The target was the phage terminase small subunit from Enterobacterales.

Target sequence: MQLSPAQRHSARIEAERLLRQQQSLDTETSLHIQIVALEKDVAAAAAIESRAERMEFKRDVLLPRWMPTAQSWLEGDSVQQNPVFAWCVVWLFDTGQFDQALDWADVAIQRGQETHKR

Starting nanobody (VHH): EVQLVESGGGLVQPGGSLRLSCAASGFTFSYSAMSWVRQAPGKGLEWIGRIQGNGNASYNPSLKSLVTISRDNSKNTLYLQMNSLRAEDTATYYCAKGWVVRDRSTGRFGTRFYWGQGTTVTVSS

Co-folded model of the target and the binder:
């Protein structure tokens, strides 16, 4: 039996709730493991004396490495503090990706995230 | 514009294998987690699994032994490998991606999903 338009809409909404929950759970479950690696990367960027080389490191290494994690948190329902997301906002600013950085900063404010904005 | 296009569906015999593809465009694919879901005729949507941009996958425990999710970030393509197919695996298979939207009335952010059009798999003798 085919579902009606109203039934298809309700089933889609329920499936989307499940997808959001799974994304949030995966992000929250793995975060503590990732914080150690994140802290090493933050320190590595800080150790680069050249401003240009530091910007390139953030753009070409750090953002590709950490954006999957930050994006997953963004797309879930979690309001837990997420330092990966917060540092990606900083790195988006540092690398000149201002439109995305401002959008993400707005999300950070709305979800009470602490950022390291300079 | 985000586009998700599933392909690779068709008729397969019980016990057979099939690989589905989802071609993605309009977003940074390598950053996004991607999901597979399916809908059998007359049933609700069933989550199959999810794969992060870095390749780490999570699965519905009831399907874990039957499916493998993979991605090729250089081709912006998501895959679902299905093995030992049964009649109950007959369904339309969809890929999905989350995206954050702003609620115009409250200014709050929430997550919605883009869905592909689906590709139909029929498992029949």
């Amino acid at each position: 039996m085919q579902l009606s338009p109203a039934q298809r809409h309700s089933a889609r909404i329920e499936a989307e709730r499940l997808l959001r929950q799974q994304q949030s759970l995966d992000t929250e479950t793995s975060l503590h493991i990732q914080i150690v690696a994140l802290e090493k990367d933050v320190a590595a960027a800080a150790a680069i004396e050249s401003r240009a080389e530091r910007m390139e490191f953030k753009r070409d290494v750090l953002l590709p490495r950490w954006m999957p994690t930050a994006q997953s948190w963004l797309e879930g329902d979690s309001v837990q503090q997420n330092p990966v997301f917060a540092w990606c906002v900083v790195w988006l600013f540092d690398t000149g990706q201002f439109d995305q950085a401002l959008d993400w900063a707005d999300v950070a404010i709305q979800r009470g995230q602490e950022t390291h904005k300079r | 514009e985000v586009q998700l296009v599933e392909s690779g569906g068709g008729l397969v015999q019980p016990g057979g294998s099939l690989r589905l593809s989802c071609a993605a465009s309009g977003f940074t694919f390598s950053y996004s987690a991607m999901s597979w879901v399916r809908q059998a005729p007359g049933k609700g949507l069933e989550w199959i699994g999810r794969i992060q941009g870095n390749g780490n996958a999570s699965y519905n425990p009831s399907l874990k032994s039957l499916v493998t999710i993979s991605r090729d970030n250089s081709k912006n393509t998501l895959y679902l490998q299905m093995n030992s197919l049964r009649a109950e695996d007959t369904a339309t298979y969809y890929c999905a991606k989350g995206w954050v939207v702003r609620d115009r009335s409250t200014g709050r952010f929430g997550t919605r999903f883009y869905w592909g059009q689906g590709t139909t798999v029929t498992v029949s003798s």

The structures and binding effects described here may be plausible, but all were computed and none was measured.

The first variant made two replacements in the nanobody (numbered sequentially along the chain): serine in place of Ala33 in CDR1 and arginine in place of Thr111 in CDR3. Ala33 had only grazed the target's Gln23 and Ser72, while Thr111 had rested against its Arg20 and Glu75, with backbone-mediated hydrogen bonds to both. Predicted binding was essentially unchanged, so the starting design remained the current lead. The arginine formed a salt bridge with target Asp77 and a hydrogen bond to the Gly76 backbone, but it lost the threonine's hydrogen bonds and sat near the target's own Arg20 and Arg111. These gains and costs may have cancelled.

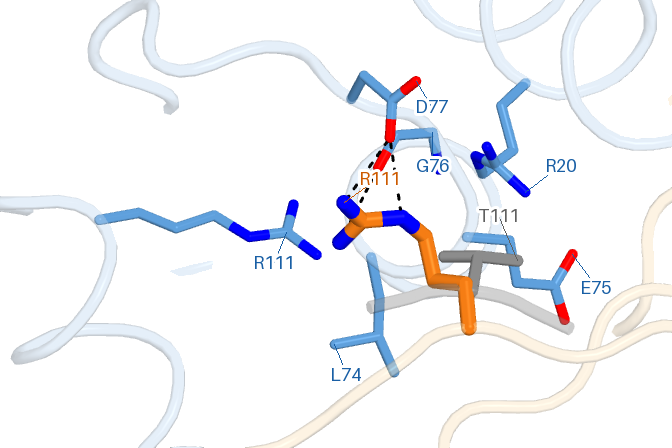
Arginine in place of Thr111, with the old side chain gray, the new one orange, and target residues including Arg20, Glu75, Gly76 and Asp77 blue. In every panel, a dashed line is a polar contact in that particular model; the description keeps to bonds found in a majority of the models.

Next came tyrosine in place of Thr111 together with glutamate in place of Phe113, a CDR3 residue that had lain against the target's Glu16, Leu19, Arg20 and Gln23. The pair was expected to reduce affinity and was dropped. No reliable binding pose emerged. Putting a negative charge beside Glu16 and Leu19 could have been costly, as could crowding the threonine's site, but the two effects could not be separated.

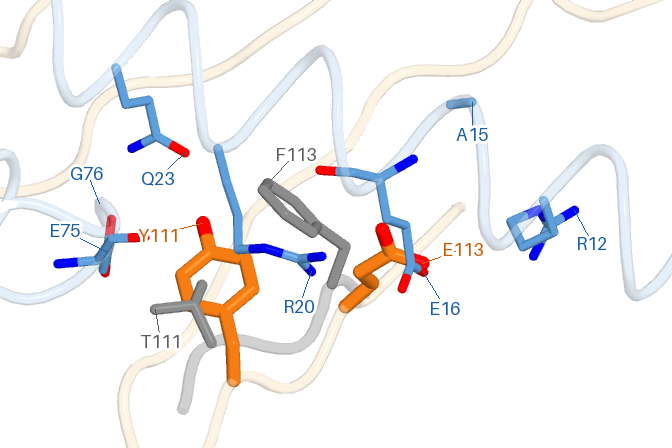
Tyrosine in place of Thr111 and glutamate in place of Phe113, laid onto the earlier design's pose near target Glu16, Arg20, Gln23 and Glu75.

Tyrosine in place of Phe113, on its own, added just a hydroxyl to the ring lying along target Leu19 and Arg20. This variant came out behind the current lead in the prediction. It could not be placed on the target with confidence, so there were no contacts to explain the loss.

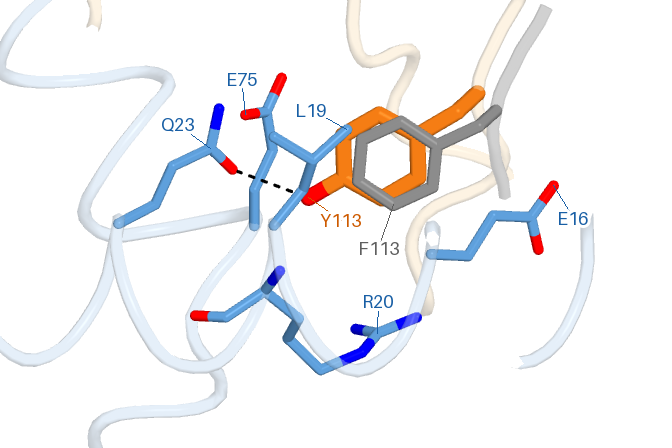
Tyrosine in place of Phe113, with target Glu16, Leu19, Arg20 and Gln23.

In CDR1, leucine in place of Tyr31 exchanged an aromatic ring that had touched the target's Pro64 and Met67 for a smaller aliphatic group. The nanobody was predicted to bind worse, and its position on the target became uncertain. Proline and methionine both pair well with aromatic faces, so hydrophobicity alone may not have been enough.

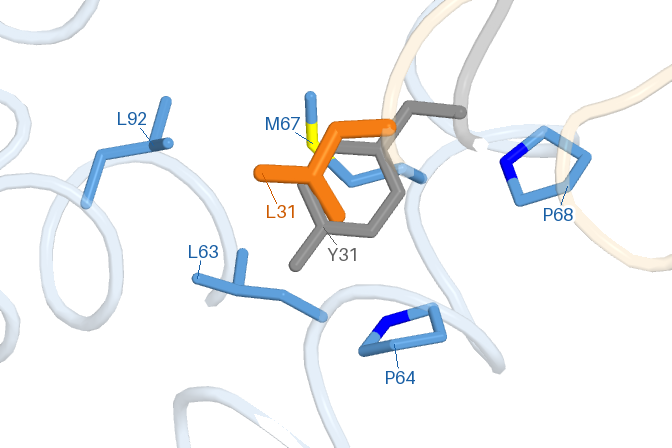
Leucine in place of Tyr31, beside target Leu63, Pro64, Met67 and Pro68.

Isoleucine in place of Tyr31 presented a beta-branched side chain to the same Pro64 and Met67 patch. It too was expected to reduce affinity, leaving the starting design in the lead. Again there was no trustworthy pose, though the result fitted the idea that the patch preferred tyrosine's flat shape and reach.

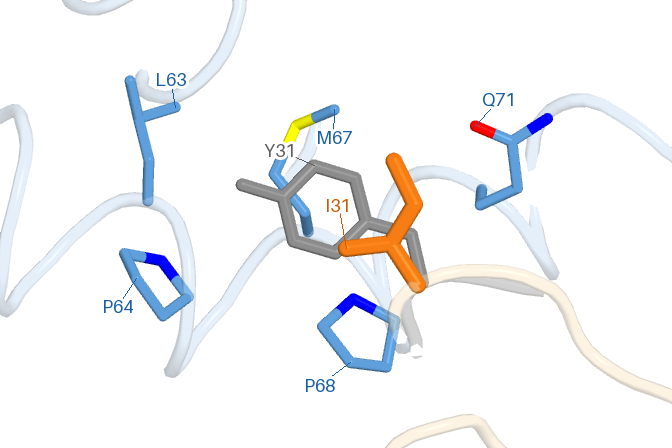
Isoleucine in place of Tyr31, beside target Pro64, Met67, Pro68 and Gln71.

The next variant had tyrosine in place of Trp99, a CDR3 residue in only marginal contact with target Glu75. It came out far ahead in the prediction and became the current lead. Tyrosine likewise just brushed Glu75, and the nanobody's Arg108 lost its contact with target Gln110, so the contacts did not explain the gain. One possibility is that the smaller ring let CDR3 settle more easily into its bound shape.

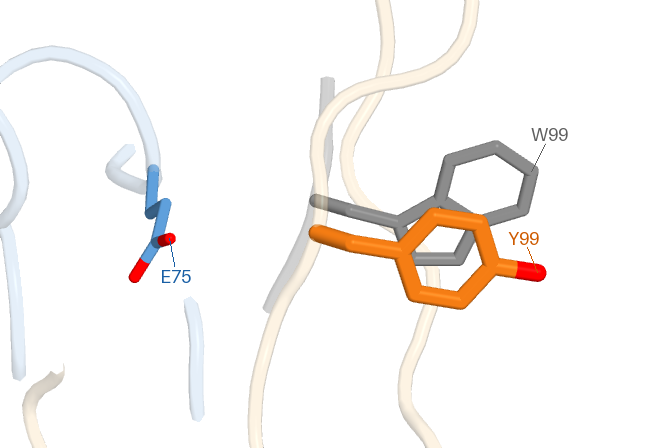
Tyrosine in place of Trp99, with target Glu75.

With Tyr99 carried forward, tyrosine in place of Phe113 was tried again. Here the phenylalanine had contacted target Glu16, Leu19 and Arg20. The prediction put this variant about level with the current lead, and it was not adopted. Tyrosine kept that packing and added a hydrogen bond to the Arg20 backbone. Elsewhere, nanobody Arg50 gained a hydrogen bond to the backbone of target Gln22, while framework Trp47 lost touch with target Leu18, which suggested a small readjustment with no net benefit.

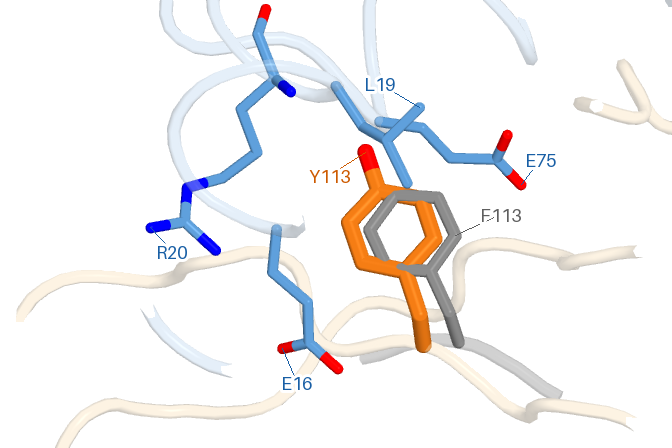
Tyrosine in place of Phe113, among target Glu16, Leu19, Arg20 and Glu75.

Tryptophan in place of Tyr31 put a larger aromatic group where the tyrosine had met target Pro64 and Met67. This variant was predicted to bind worse, so Tyr31 stayed. The indole held on to Met67 but not Pro64, and a hydrogen bond gained between nanobody Arg50 and the target's Gln22 backbone evidently did not compensate. Together with leucine and isoleucine, this suggested that the site depended on tyrosine's particular size and shape.

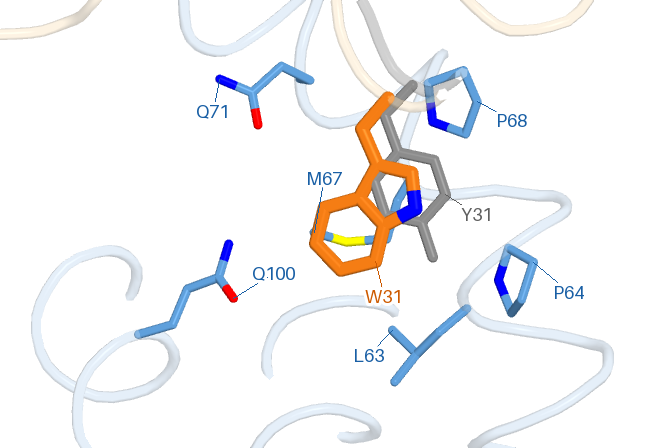
Tryptophan in place of Tyr31, near target Pro64, Met67, Pro68 and Gln71.

In CDR2, glutamine in place of Arg50 changed a residue that had leaned on target Gln23 and formed a salt bridge with Asp26. The replacement was expected to enhance affinity, and this variant took over as the current lead. Glutamine kept the Gln23 contact and hydrogen-bonded to Asp26, while nanobody Lys97 regained a salt bridge to target Glu75 seen in the starting design. A shorter, neutral side chain may have satisfied Asp26 without the cost of stripping water from a bulky charged group.

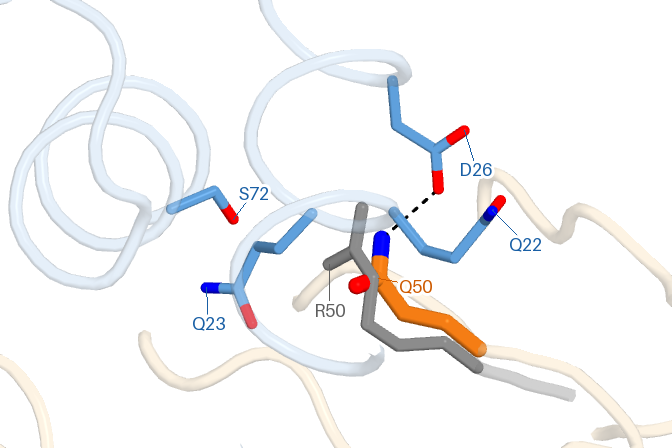
Glutamine in place of Arg50, with target Gln22, Gln23, Asp26 and Ser72.

Tyrosine in place of Phe113 was then made in the design carrying both Tyr99 and Gln50. There, Phe113 had sat against target Glu16, Leu19 and Arg20, with its backbone hydrogen-bonded to Glu16. The variant came out far behind in the prediction and gave no dependable pose. Why a replacement tolerated in the previous lead did so poorly here was unclear, but its effect appeared to depend on the rest of the sequence.

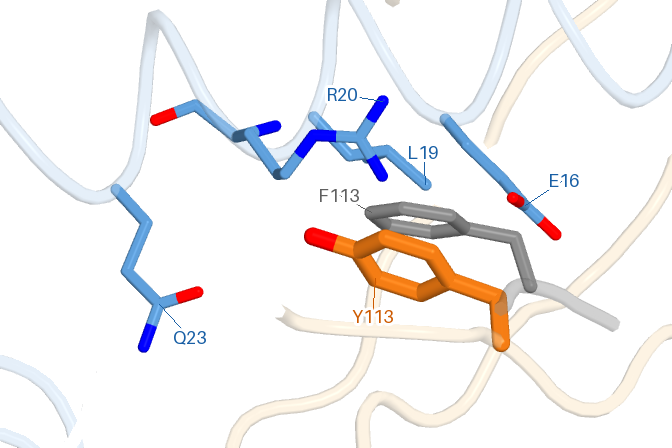
Tyrosine in place of Phe113, next to target Glu16, Leu19, Arg20 and Gln23.

Another variant combined valine in place of Tyr31 with tryptophan in place of Val100. In the current lead, Tyr31 covered target Pro64, Met67, Pro68 and Gln71, and Val100 in CDR3 fitted against Leu74 and Glu75. The combination was predicted to bind far worse, and its docking was unresolved. Valine was probably too small for the tyrosine's patch, and tryptophan may have been too large for the valine's, though neither was tested alone.

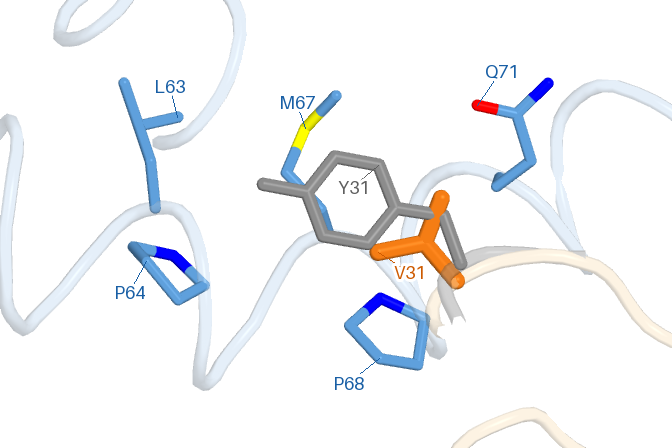
Valine in place of Tyr31, laid onto the earlier design's pose near target Pro64, Met67, Pro68 and Gln71.

Serine in place of Asn54 altered a CDR2 residue that had made only glancing contact with target Gln34, Pro68 and Thr69. It was expected to reduce affinity sharply, and the current lead was kept. No convincing complex was modelled, and such light contacts did not account for so large a loss. Asparagine often stabilizes tight turns, so this one, flanked by glycines, may have helped to shape the loop.

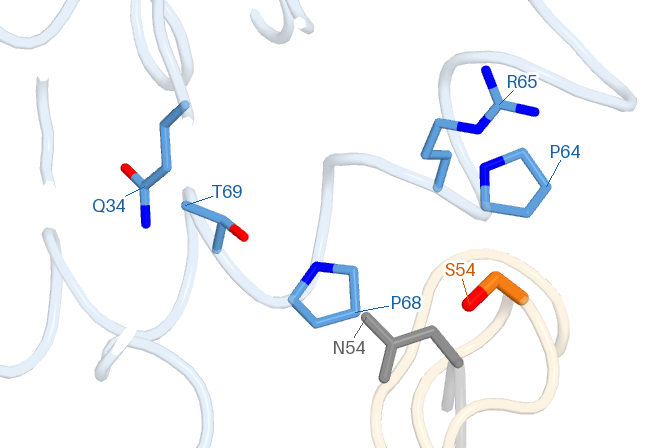
Serine in place of Asn54, with target Gln34, Pro68 and Thr69.

Two CDR3 rings were then changed together, with tyrosine in place of Phe109 and tyrosine in place of Phe113. Phe109 had lain on target Asp106, Val107 and Gln110, with a backbone hydrogen bond to Gln110, and Phe113 still occupied its site by Glu16, Leu19 and Arg20. This variant came out ahead in the prediction and became the current lead.

Both rings kept their packing. Tyr109 added a hydrogen bond to target Asp106, while Tyr113 gave up the backbone bond to Glu16 and bonded to Gln23 and the Arg20 backbone. Nanobody Gln52 also came into contact with target Ser72. The hydroxyls plausibly helped by finding polar partners at the edges of their sites. Still, Tyr109 was never tested alone and Tyr113 alone had never helped, so the gain could be assigned only to the pair.

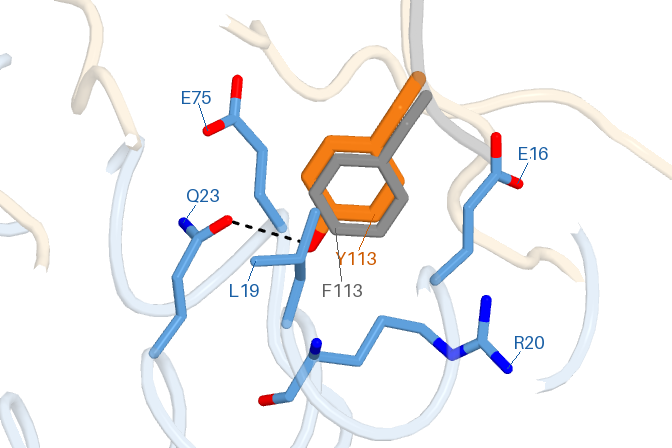
Tyrosine in place of Phe113, with target Glu16, Leu19, Arg20, Gln23 and Glu75.

Alanine in place of Thr111 trimmed the CDR3 side chain that lay against target Arg20 and Glu75 and hydrogen-bonded to the Glu75 backbone. The variant was predicted to bind far worse and was set aside. Alanine preserved the packing and the bond from its own backbone to Arg20, but the bond to Glu75 disappeared, as did the contact between nanobody Gln52 and target Ser72. The threonine hydroxyl probably anchored this part of the loop. Arginine may have been tolerated earlier because it supplied substitute polar contacts, which alanine could not.

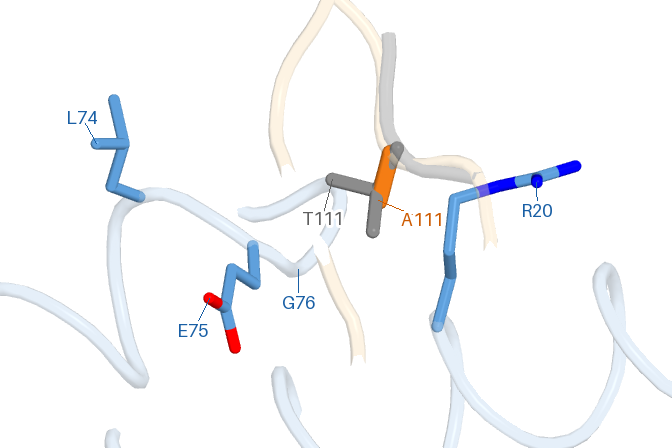
Alanine in place of Thr111, near target Arg20, Leu74, Glu75 and Gly76.

Arginine in place of Tyr109 brought a positive charge to where the ring had covered target Asp106, Val107 and Gln110 and hydrogen-bonded to Asp106. This replacement was expected to reduce affinity, and Tyr109 was retained. Arginine reached target Asp103, making a salt bridge and a hydrogen bond to its backbone, and still touched Val107. However, it left Asp106 and Gln110, and nanobody Gly107 also lost its backbone bond to Gln110. The new charge pair apparently could not repay the lost packing and hydrogen bonds.

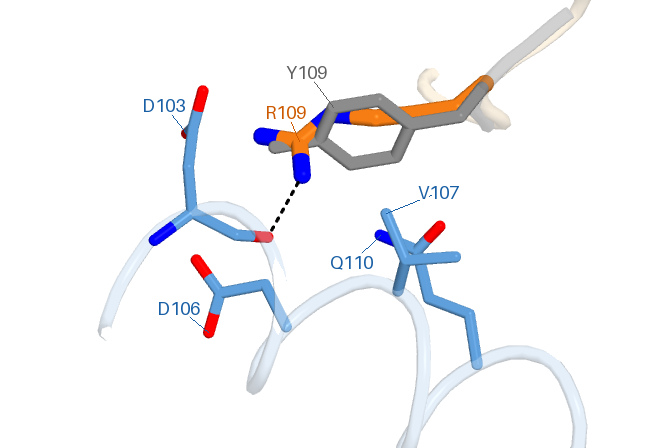
Arginine in place of Tyr109, with target Asp103, Asp106, Val107 and Gln110.

The best design overall carried glutamine in place of Arg50 and tyrosine in place of each of Trp99, Phe109 and Phe113. It was predicted to bind far better than the start, with a confidently modelled interface.

Final nanobody: EVQLVESGGGLVQPGGSLRLSCAASGFTFSYSAMSWVRQAPGKGLEWIGQIQGNGNASYNPSLKSLVTISRDNSKNTLYLQMNSLRAEDTATYYCAKGYVVRDRSTGRYGTRYYWGQGTTVTVSS

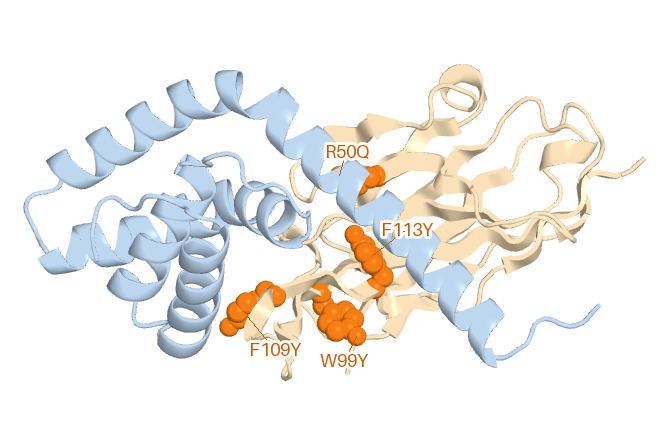
The whole final complex, with the target pale blue, the nanobody pale orange and the side chains that differ from the start as orange spheres.

Taken together, the predictions favored a binder that laid aromatic and aliphatic side chains along the target's helices and secured them with hydrogen bonds. Framework Leu45, Trp47 and Trp115, which were never varied, joined the ring at 113 in covering the target helix from Arg12 to Gln23, centered on Leu19. Tyrosine was preferred at nanobody position 31, against target Pro64, Met67 and Pro68, and neutral glutamine at 50, facing Asp26. In CDR3, the favored arrangement had Val100 against target Leu74 and Glu75, the Thr111 hydroxyl on the Glu75 backbone, and tyrosines at 109 and 113 together, bonding to Asp106 and Gln23 respectively. Positions with little direct contact mattered too, with tyrosine preferred over tryptophan at 99 and asparagine over serine at 54.

The predictions argued against aliphatic residues or tryptophan at 31, alanine at 111 and arginine at 109. They also disfavored the combinations containing tryptophan at 100 or tyrosine at 111 with glutamate at 113, and gave no support to tyrosine at 113 alone. Although the target offered several acidic side chains, reaching them with arginine brought no predicted advantage over well-fitted, neutral hydrogen-bonding residues.